# Nanobody substitutions against a Methylococcales monooxygenase

The target is an antibiotic biosynthesis monooxygenase from Methylococcales.

Target sequence: MIELHLVLRVPANKTRTMVDALQVLAKSARSVPGCIAVEVYKTVGVPRYICYDEIWESETMLRKMIASSHFSQLASLMELSSEPPDCEFRFISQTCGLDFAERVRGCATD

Starting nanobody, numbered sequentially rather than by an antibody scheme: ELQLVESGGGLVQAGGSLTVSCAASGDISGIIRMGWSRQAPGKERELVAEINALGITSYADTVKGRFTISRDNAKNTLYLQMNSLKPEDTAMYYCAARKFSARGRKYDHWGQGTQVTVSG

This is the structural model for those sequences.
Amino acid sequence: MIELHLVLRVPANKTRTMVDALQVLAKSARSVPGCIAVEVYKTVGVPRYICYDEIWESETMLRKMIASSHFSQLASLMELSSEPPDCEFRFISQTCGLDFAERVRGCATD
Amino acid sequence: ELQLVESGGGLVQAGGSLTVSCAASGDISGIIRMGWSRQAPGKERELVAEINALGITSYADTVKGRFTISRDNAKNTLYLQMNSLKPEDTAMYYCAARKFSARGRKYDHWGQGTQVTVSG
């Protein structure tokens, strides 16, 4: 499972335009085979950051996305960021729920 | 290799209109931004208009409201419609393209230019 994690920085007066464009791309990406999830969100506080996450089931499917016009459009949005964007491809081997925290704390006693 | 060929330049009277075109051929995949720059004799090259893969446009203040950039993806052709032309618009007009790169935001491919001359 691979996560594309993108953090964009735009002036306050351009935030809605950026979010709207990312939401269009998110809707398109959700329909592509191999795309597990896509989320668009903003950080709380100042400065304002826009975050965009795509989760892909395999590296093969991710490579197809990067080669596609979808990524060209995403790259175009990255260039509109007022500072260089943060972009990470996170290769995830496993995820755990709250039962992991329970095991670390031992038995459910105080 | 990506190739850019401009056409449609010529002589036009002040107040007139002209459309210049840029045909993109060869390795056109991965273009994320295209644009027009111009250079008048003895002056530095000036960015005039840009359009990205989402169709978002940007214009120099000197041409806002008079020039329109557009792209026909089926023909891989970039256009610049120039209206209300002034003698100050006289220049060599260059087409430029940028492919995705992890570094910088500079245009990395350029055409040879087409001359636009505005008389009067």

All structures and binding outcomes here are computational estimates, and none has been measured.

## The CDR loops along the target helix

The first round makes F100I in the binder's CDR3, where Phe100 rests against target Phe71 and Ala75. The prediction flags a possible large loss of affinity, and the starting design remains the parent sequence, meaning the best design so far. The variant cannot be placed reliably on the target. A likely reason is that the shorter, branched isoleucine cannot cover this nonpolar patch as a flat ring does.

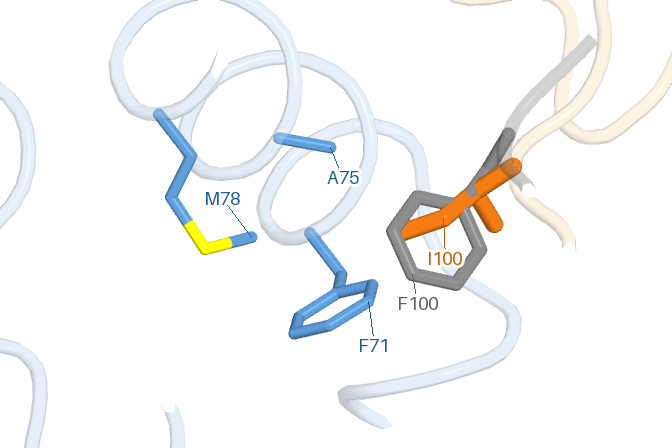
F100I near target Phe71, Ala75 and Met78, with the old side chain in gray, the new one in orange and target residues in blue. Here and below, any dashes link polar atoms that lie close in one sampled model; the text goes by what most predictions agree on, which may be fewer bonds.

Next comes A53N in CDR2. Ala53 touches target Ser72 and Gln73 and has a backbone hydrogen bond with target Ser76. There is reason to expect binding that is neither much stronger nor much weaker, and the parent keeps alanine. Asn53 still meets Gln73, and it hydrogen bonds to Ser76 and the Ser72 backbone. These polar contacts may only just repay the cost of stripping water from the amide.

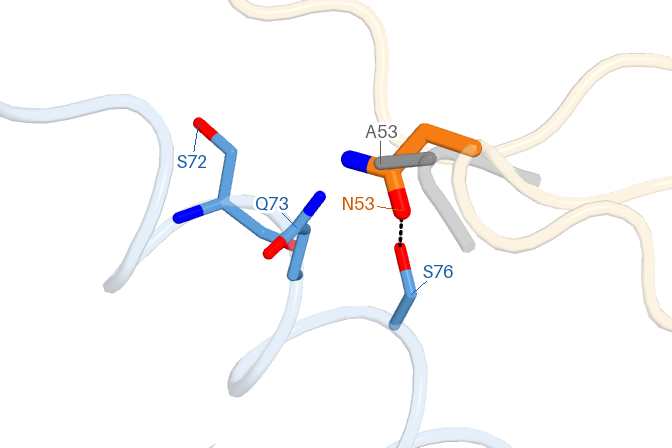
A53N beside target Ser72, Gln73 and Ser76.

Round three makes I32T in CDR1. Ile32 lies across target Ser72, Ala75 and Glu79, with a backbone hydrogen bond to target Ser76. The variant is predicted to associate far less readily than the parent sequence and is dropped. No dependable binding geometry emerges. Threonine keeps the branched shape but is shorter and more polar, which suggests that nonpolar bulk matters here.

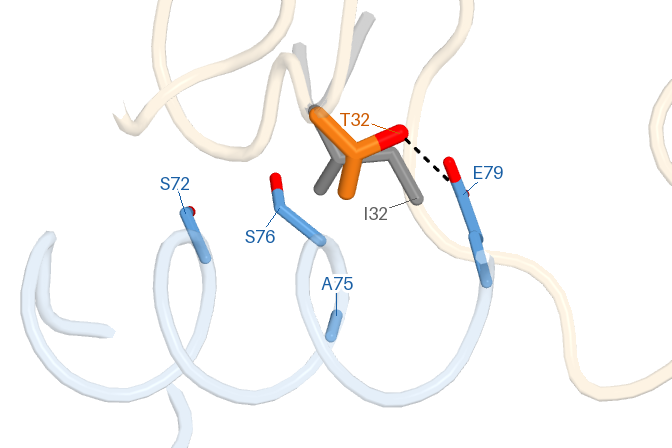
I32T with target Ser72, Ala75, Ser76 and Glu79.

Back in CDR2, L54H replaces a leucine that leans on target Gln73 and Leu77. As modelled, the substitution appears to impair binding severely, so the parent stands. The complex is too uncertain to read contacts from, but a rigid, polar imidazole is plausibly a poor neighbour for the target's leucine.

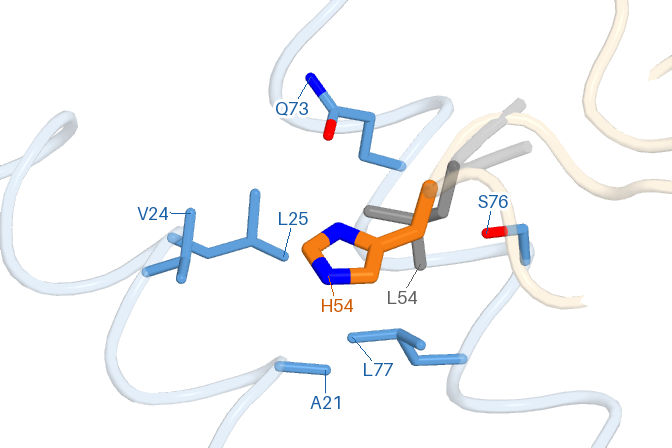
L54H among target Ala21, Val24, Leu25, Gln73, Ser76 and Leu77.

In the same loop, N52S shortens Asn52, which sits against target Ser76. Carrying it, the binder is expected to attach far less firmly, and serine is not adopted. There is no trustworthy pose to inspect. Serine may simply be too small to fill the space between CDR2 and the helix.

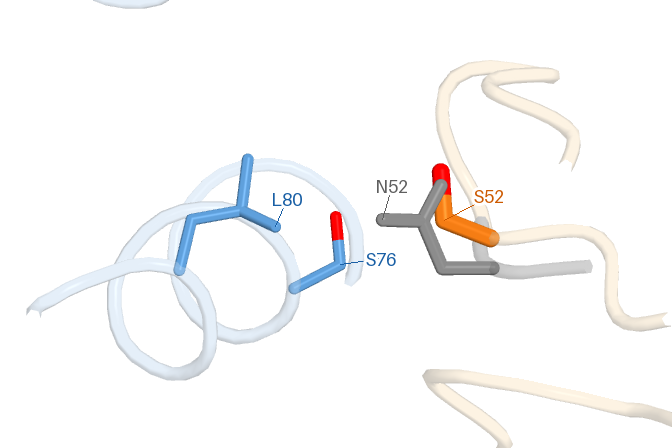
N52S near target Ser76 and Leu80.

Round six makes I32S, at the binder residue that spans target Ser72, Ala75 and Glu79 and has a backbone hydrogen bond with Ser76. Predicted binding is, tentatively, much reduced, and isoleucine stays. The binder finds no convincing placement. Both small hydroxyl side chains fare alike, which supports the inference that this position needs a larger hydrocarbon surface.

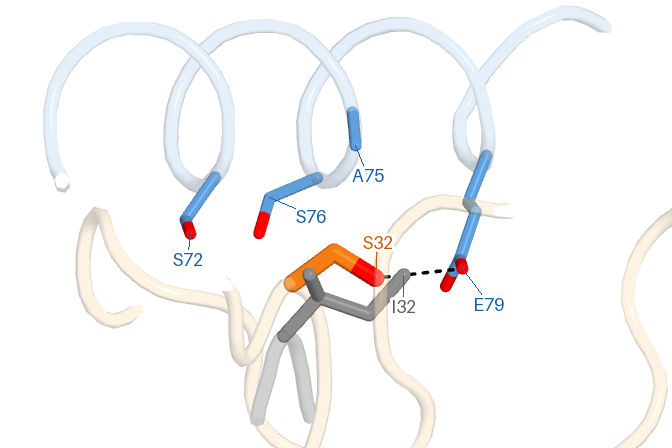
I32S with target Ser72, Ala75, Ser76 and Glu79.

## Around target Glu79 and Leu77

R33F changes the CDR1 arginine that forms a salt bridge with target Glu79. It is flagged for a possible steep fall in computed affinity and is set aside. No reliable complex is produced. Phenylalanine cannot pair with a carboxylate, so loss of the salt bridge is the simplest explanation.

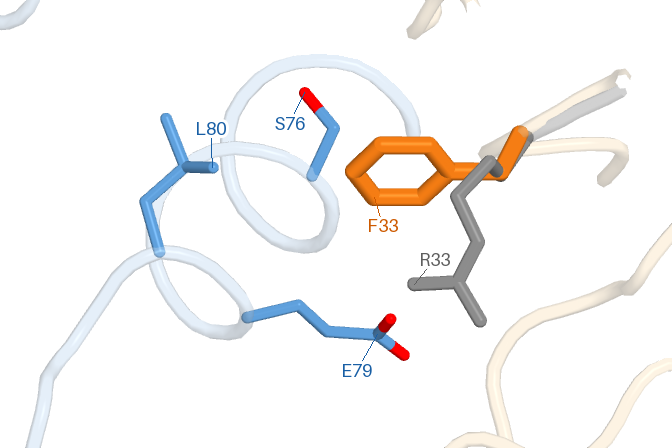
R33F near target Ser76, Glu79 and Leu80.

Round eight combines I32L, R33E, N52F and F100M. In the parent, binder Ile32 contacts target Ser72, Ala75, Ser76 and Glu79, and binder Arg33 pairs with that glutamate. Binder Asn52 meets target Ser76, while binder Phe100 covers target Phe71 and Ala75. The set can be expected to make binding far weaker, and none of it carries forward. The bound arrangement is unresolved. Placing a glutamate opposite target Glu79 is a natural suspect, since like charges repel, but no substitution can be blamed alone.

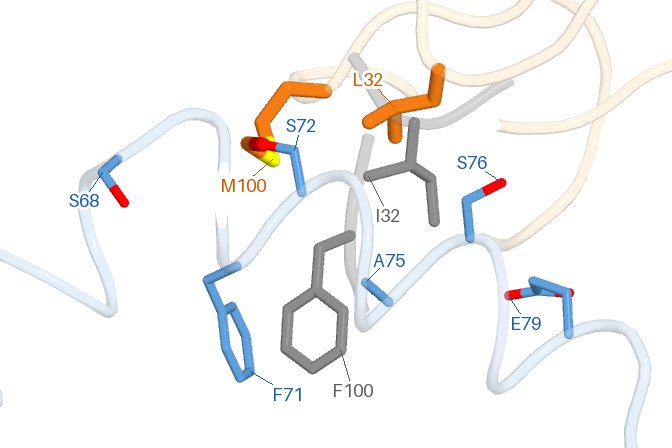
I32L and F100M with target Ser68, Phe71, Ser72, Ala75, Ser76 and Glu79.

L54N puts an amide in place of the binder leucine next to target Gln73 and Leu77. This variant is computed to associate less readily than the parent sequence, which is retained. Asn54 touches the same target residues, so the difference probably lies in chemistry. A polar amide gains little from being buried against Leu77.

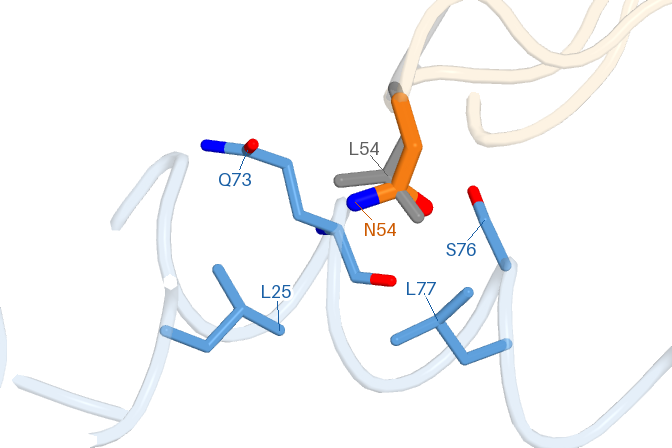
L54N beside target Leu25, Gln73, Ser76 and Leu77.

Round ten makes R98K in CDR3, where Arg98 lies against target Glu79 and forms a salt bridge with it. In the model this appears to enhance binding, and R98K joins the parent sequence. Lys98 only grazes Glu79, so the contacts do not explain the gain.

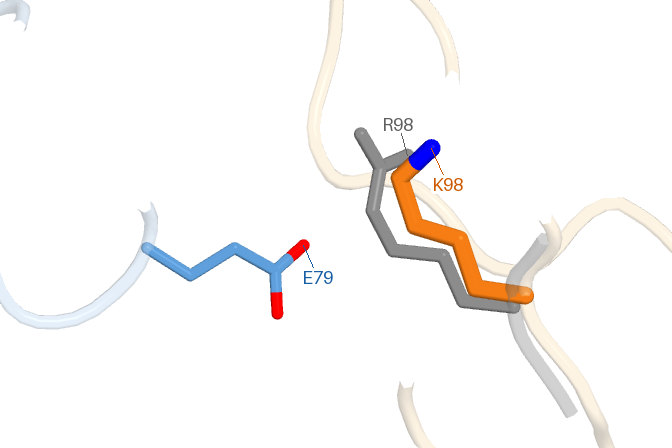
R98K next to target Glu79.

On that new parent, L54V trims the binder leucine that contacts target Gln73 and Leu77. With valine, the binder is predicted to attach more firmly, and this substitution is also carried forward. Val54 keeps the same partners. Elsewhere, binder Ile32 now presses on target Ser76 and binder Ile56 reaches target Leu80, while binder Ile32 and Ala53 lose their backbone hydrogen bonds with Ser76. A smaller side chain that stays nonpolar, unlike histidine or asparagine, may let the loops settle more snugly.

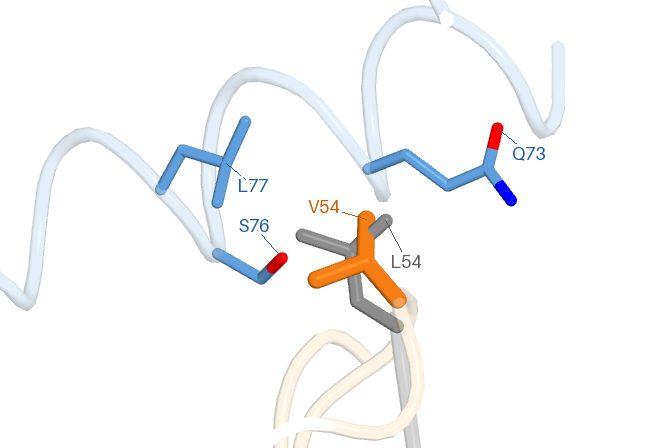
L54V with target Gln73, Ser76 and Leu77.

## The centre of the interface and its rim

Round twelve brings together G30N, I32T, R33K and F100N. Binder Gly30 only brushes target Ser72, whereas binder Ile32 covers target Ser72, Ala75, Ser76 and Glu79. Binder Arg33 bridges to that glutamate, and binder Phe100 rests on target Phe71 and Ala75. The tentative prediction is sharply reduced binding, leaving the parent unchanged. No credible pose results. I32T and another replacement of Phe100 were each costly alone, so those positions may account for the result, and it says little about G30N or R33K.

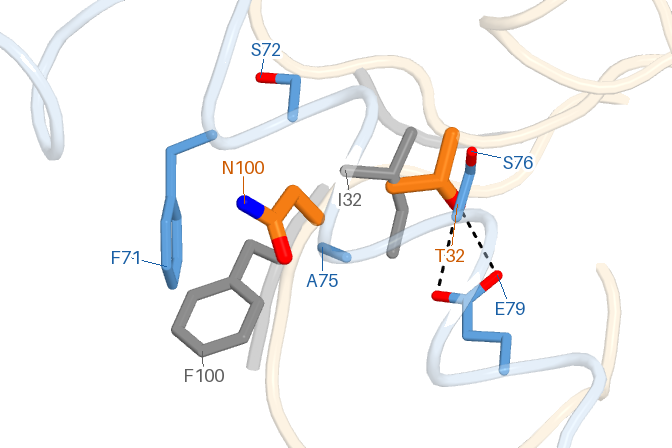
I32T and F100N with target Phe71, Ser72, Ala75, Ser76 and Glu79.

The next set is G30L, N52Y, V54L and G104S. Binder Gly30 skims target Ser72, binder Asn52 meets target Ser76, and binder Val54 touches target Gln73 and Leu77. Gly104 in CDR3 has no consistent partner on the target. The prediction flags a possible affinity gain, and the whole set enters the parent sequence.

Binder Tyr52 now lies against target Glu79 and Leu80, and the restored Leu54 contacts Ala21 and Val24 on another target helix. Binder Ile32 and Ala53 regain their backbone hydrogen bonds with target Ser76, and binder Lys98 closes onto Glu79. Neither Leu30 nor Ser104 holds a lasting contact with the target. One reading is that tyrosine fills more space and steers the leucine toward a different nonpolar patch. That would explain how leucine can return after valine outdid it, although no variant isolates the tyrosine's effect.

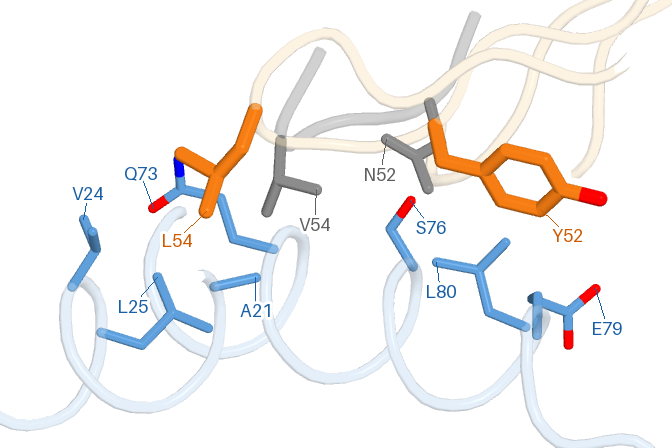
V54L and N52Y among target Ala21, Val24, Leu25, Gln73, Ser76, Glu79 and Leu80.

Round fourteen makes I32T, Y52N, K98R and R103S. Binder Ile32 spans target Ser72, Ala75, Ser76 and Glu79, and binder Tyr52 covers target Glu79 and Leu80. In CDR3, Lys98 touches that glutamate and forms a salt bridge with it, while Arg103 has no regular target contact. There are grounds to expect much weaker binding, so the set is discarded.

The binder shifts on the target. Its Thr32 retains only the contact with Ala75 and the backbone hydrogen bond to Ser76, its Asn52 returns to Ser76, and its Arg98 keeps just the salt bridge. Binder Leu54 leaves target Ala21 and Val24 for Gln73 and Ser76, binder Ile56 loses target Thr17, and binder Ala53 picks up target Ser72. This fits the idea that Tyr52 helps position CDR2, but I32T could explain much of the predicted loss by itself.

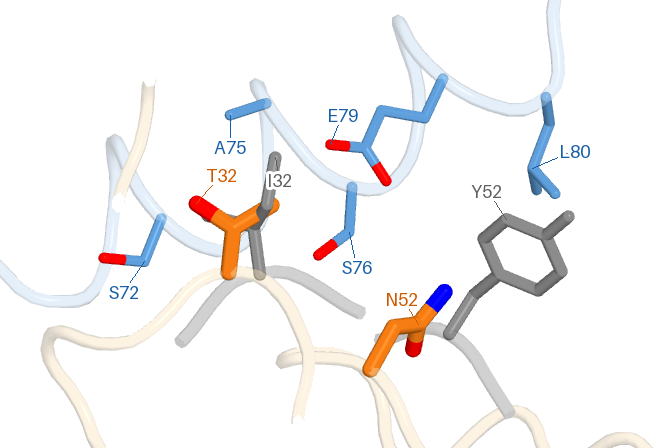
I32T and Y52N with target Ser72, Ala75, Ser76, Glu79 and Leu80.

## The helix terminus and adjoining target loop

R105K alters the CDR3 arginine that hydrogen bonds to the backbone of target Met78, Glu79 and Ser81 and lies against target Glu79 and Pro84. The binder is predicted to hold on about as firmly, and the parent keeps arginine. Lys105 retains only hydrogen bonding to the Glu79 backbone. Perhaps a positive charge near the exposed carbonyls at the end of the helix matters more than the full network.

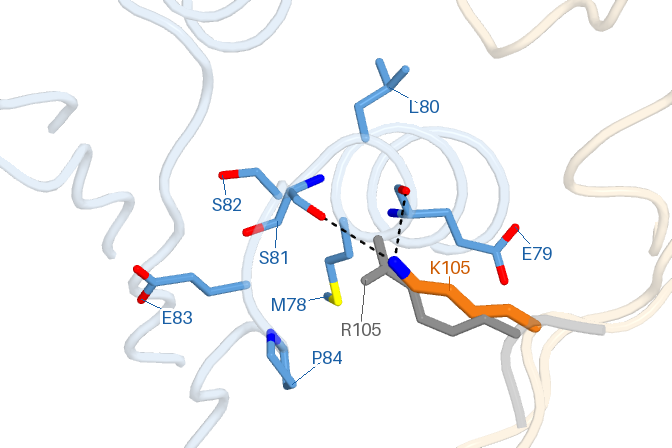
R105K beside the target stretch from Met78 to Pro84.

Round sixteen combines S29P, L54D, F100I and R105K. Binder Ser29 has a backbone hydrogen bond with target Ser72, binder Leu54 meets target Ala21 and Val24, and binder Phe100 covers target Phe71 and Ala75. Binder Arg105 engages target Met78, Glu79, Ser81 and Pro84. Computed binding is, provisionally, far lower, and the parent is retained. The variant has no well-defined bound position. F100I was already damaging alone, aspartate would bring charge to a nonpolar patch, and proline may distort CDR1, but their shares cannot be separated.

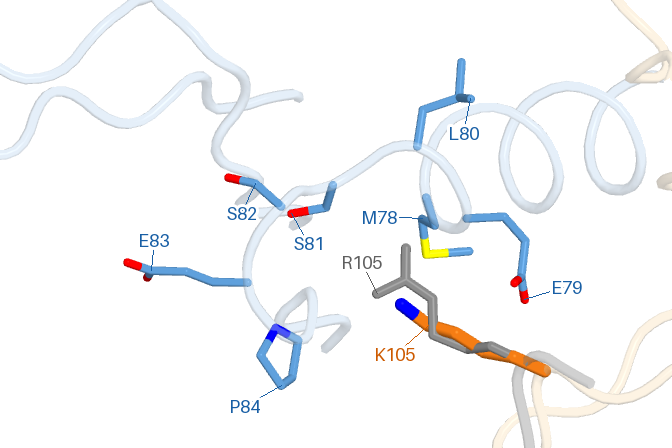
R105K, from the combined variant, with target residues Met78 through Pro84.

## What the target wants from a binder

The best design is the one from round thirteen, which is predicted to bind far better than the start. It carries G30L, N52Y, R98K and G104S, with position 54 back at its original leucine.

Final sequence: ELQLVESGGGLVQAGGSLTVSCAASGDISLIIRMGWSRQAPGKERELVAEIYALGITSYADTVKGRFTISRDNAKNTLYLQMNSLKPEDTAMYYCAAKKFSARSRKYDHWGQGTQVTVSG

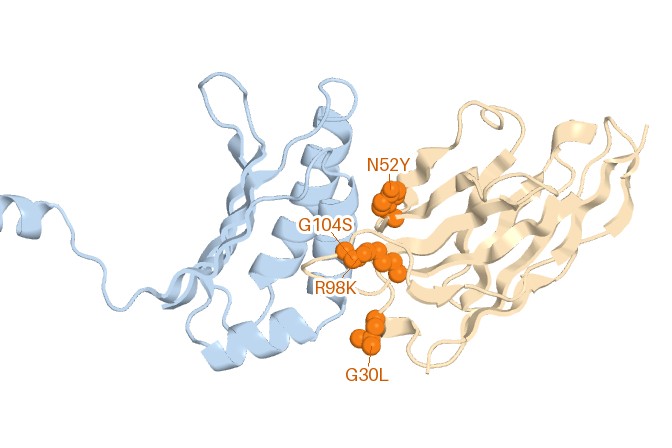
The whole final complex, with the target in pale blue, the binder in pale orange and side chains that differ from the start as orange spheres.

The predictions favor a binder that lays nonpolar side chains along the target helix from Phe71 to Leu80. Binder Ile32 and Phe100 are the clearest anchors, with the isoleucine across the middle of that stretch and the aromatic ring on target Phe71 and Ala75. They also favor positive charge around target Glu79. That means Arg33 for its salt bridge, lysine in preference to arginine at binder position 98, and either arginine or lysine at 105.

In CDR2, the predictions favor an aliphatic residue at 54. Valine does better alongside Asn52, while the best design pairs Leu54 with Tyr52 and reaches target Ala21 and Val24, with binder Ile56 on target Thr17 and Leu80. Binder position 53 accepts alanine or asparagine, and the separate value of Leu30 and Ser104 is unknown.

On the same evidence, the binder substitutions to avoid are small polar residues at 32, loss of the positive charge at 33, serine at 52, polar residues at 54 and loss of the ring at 100.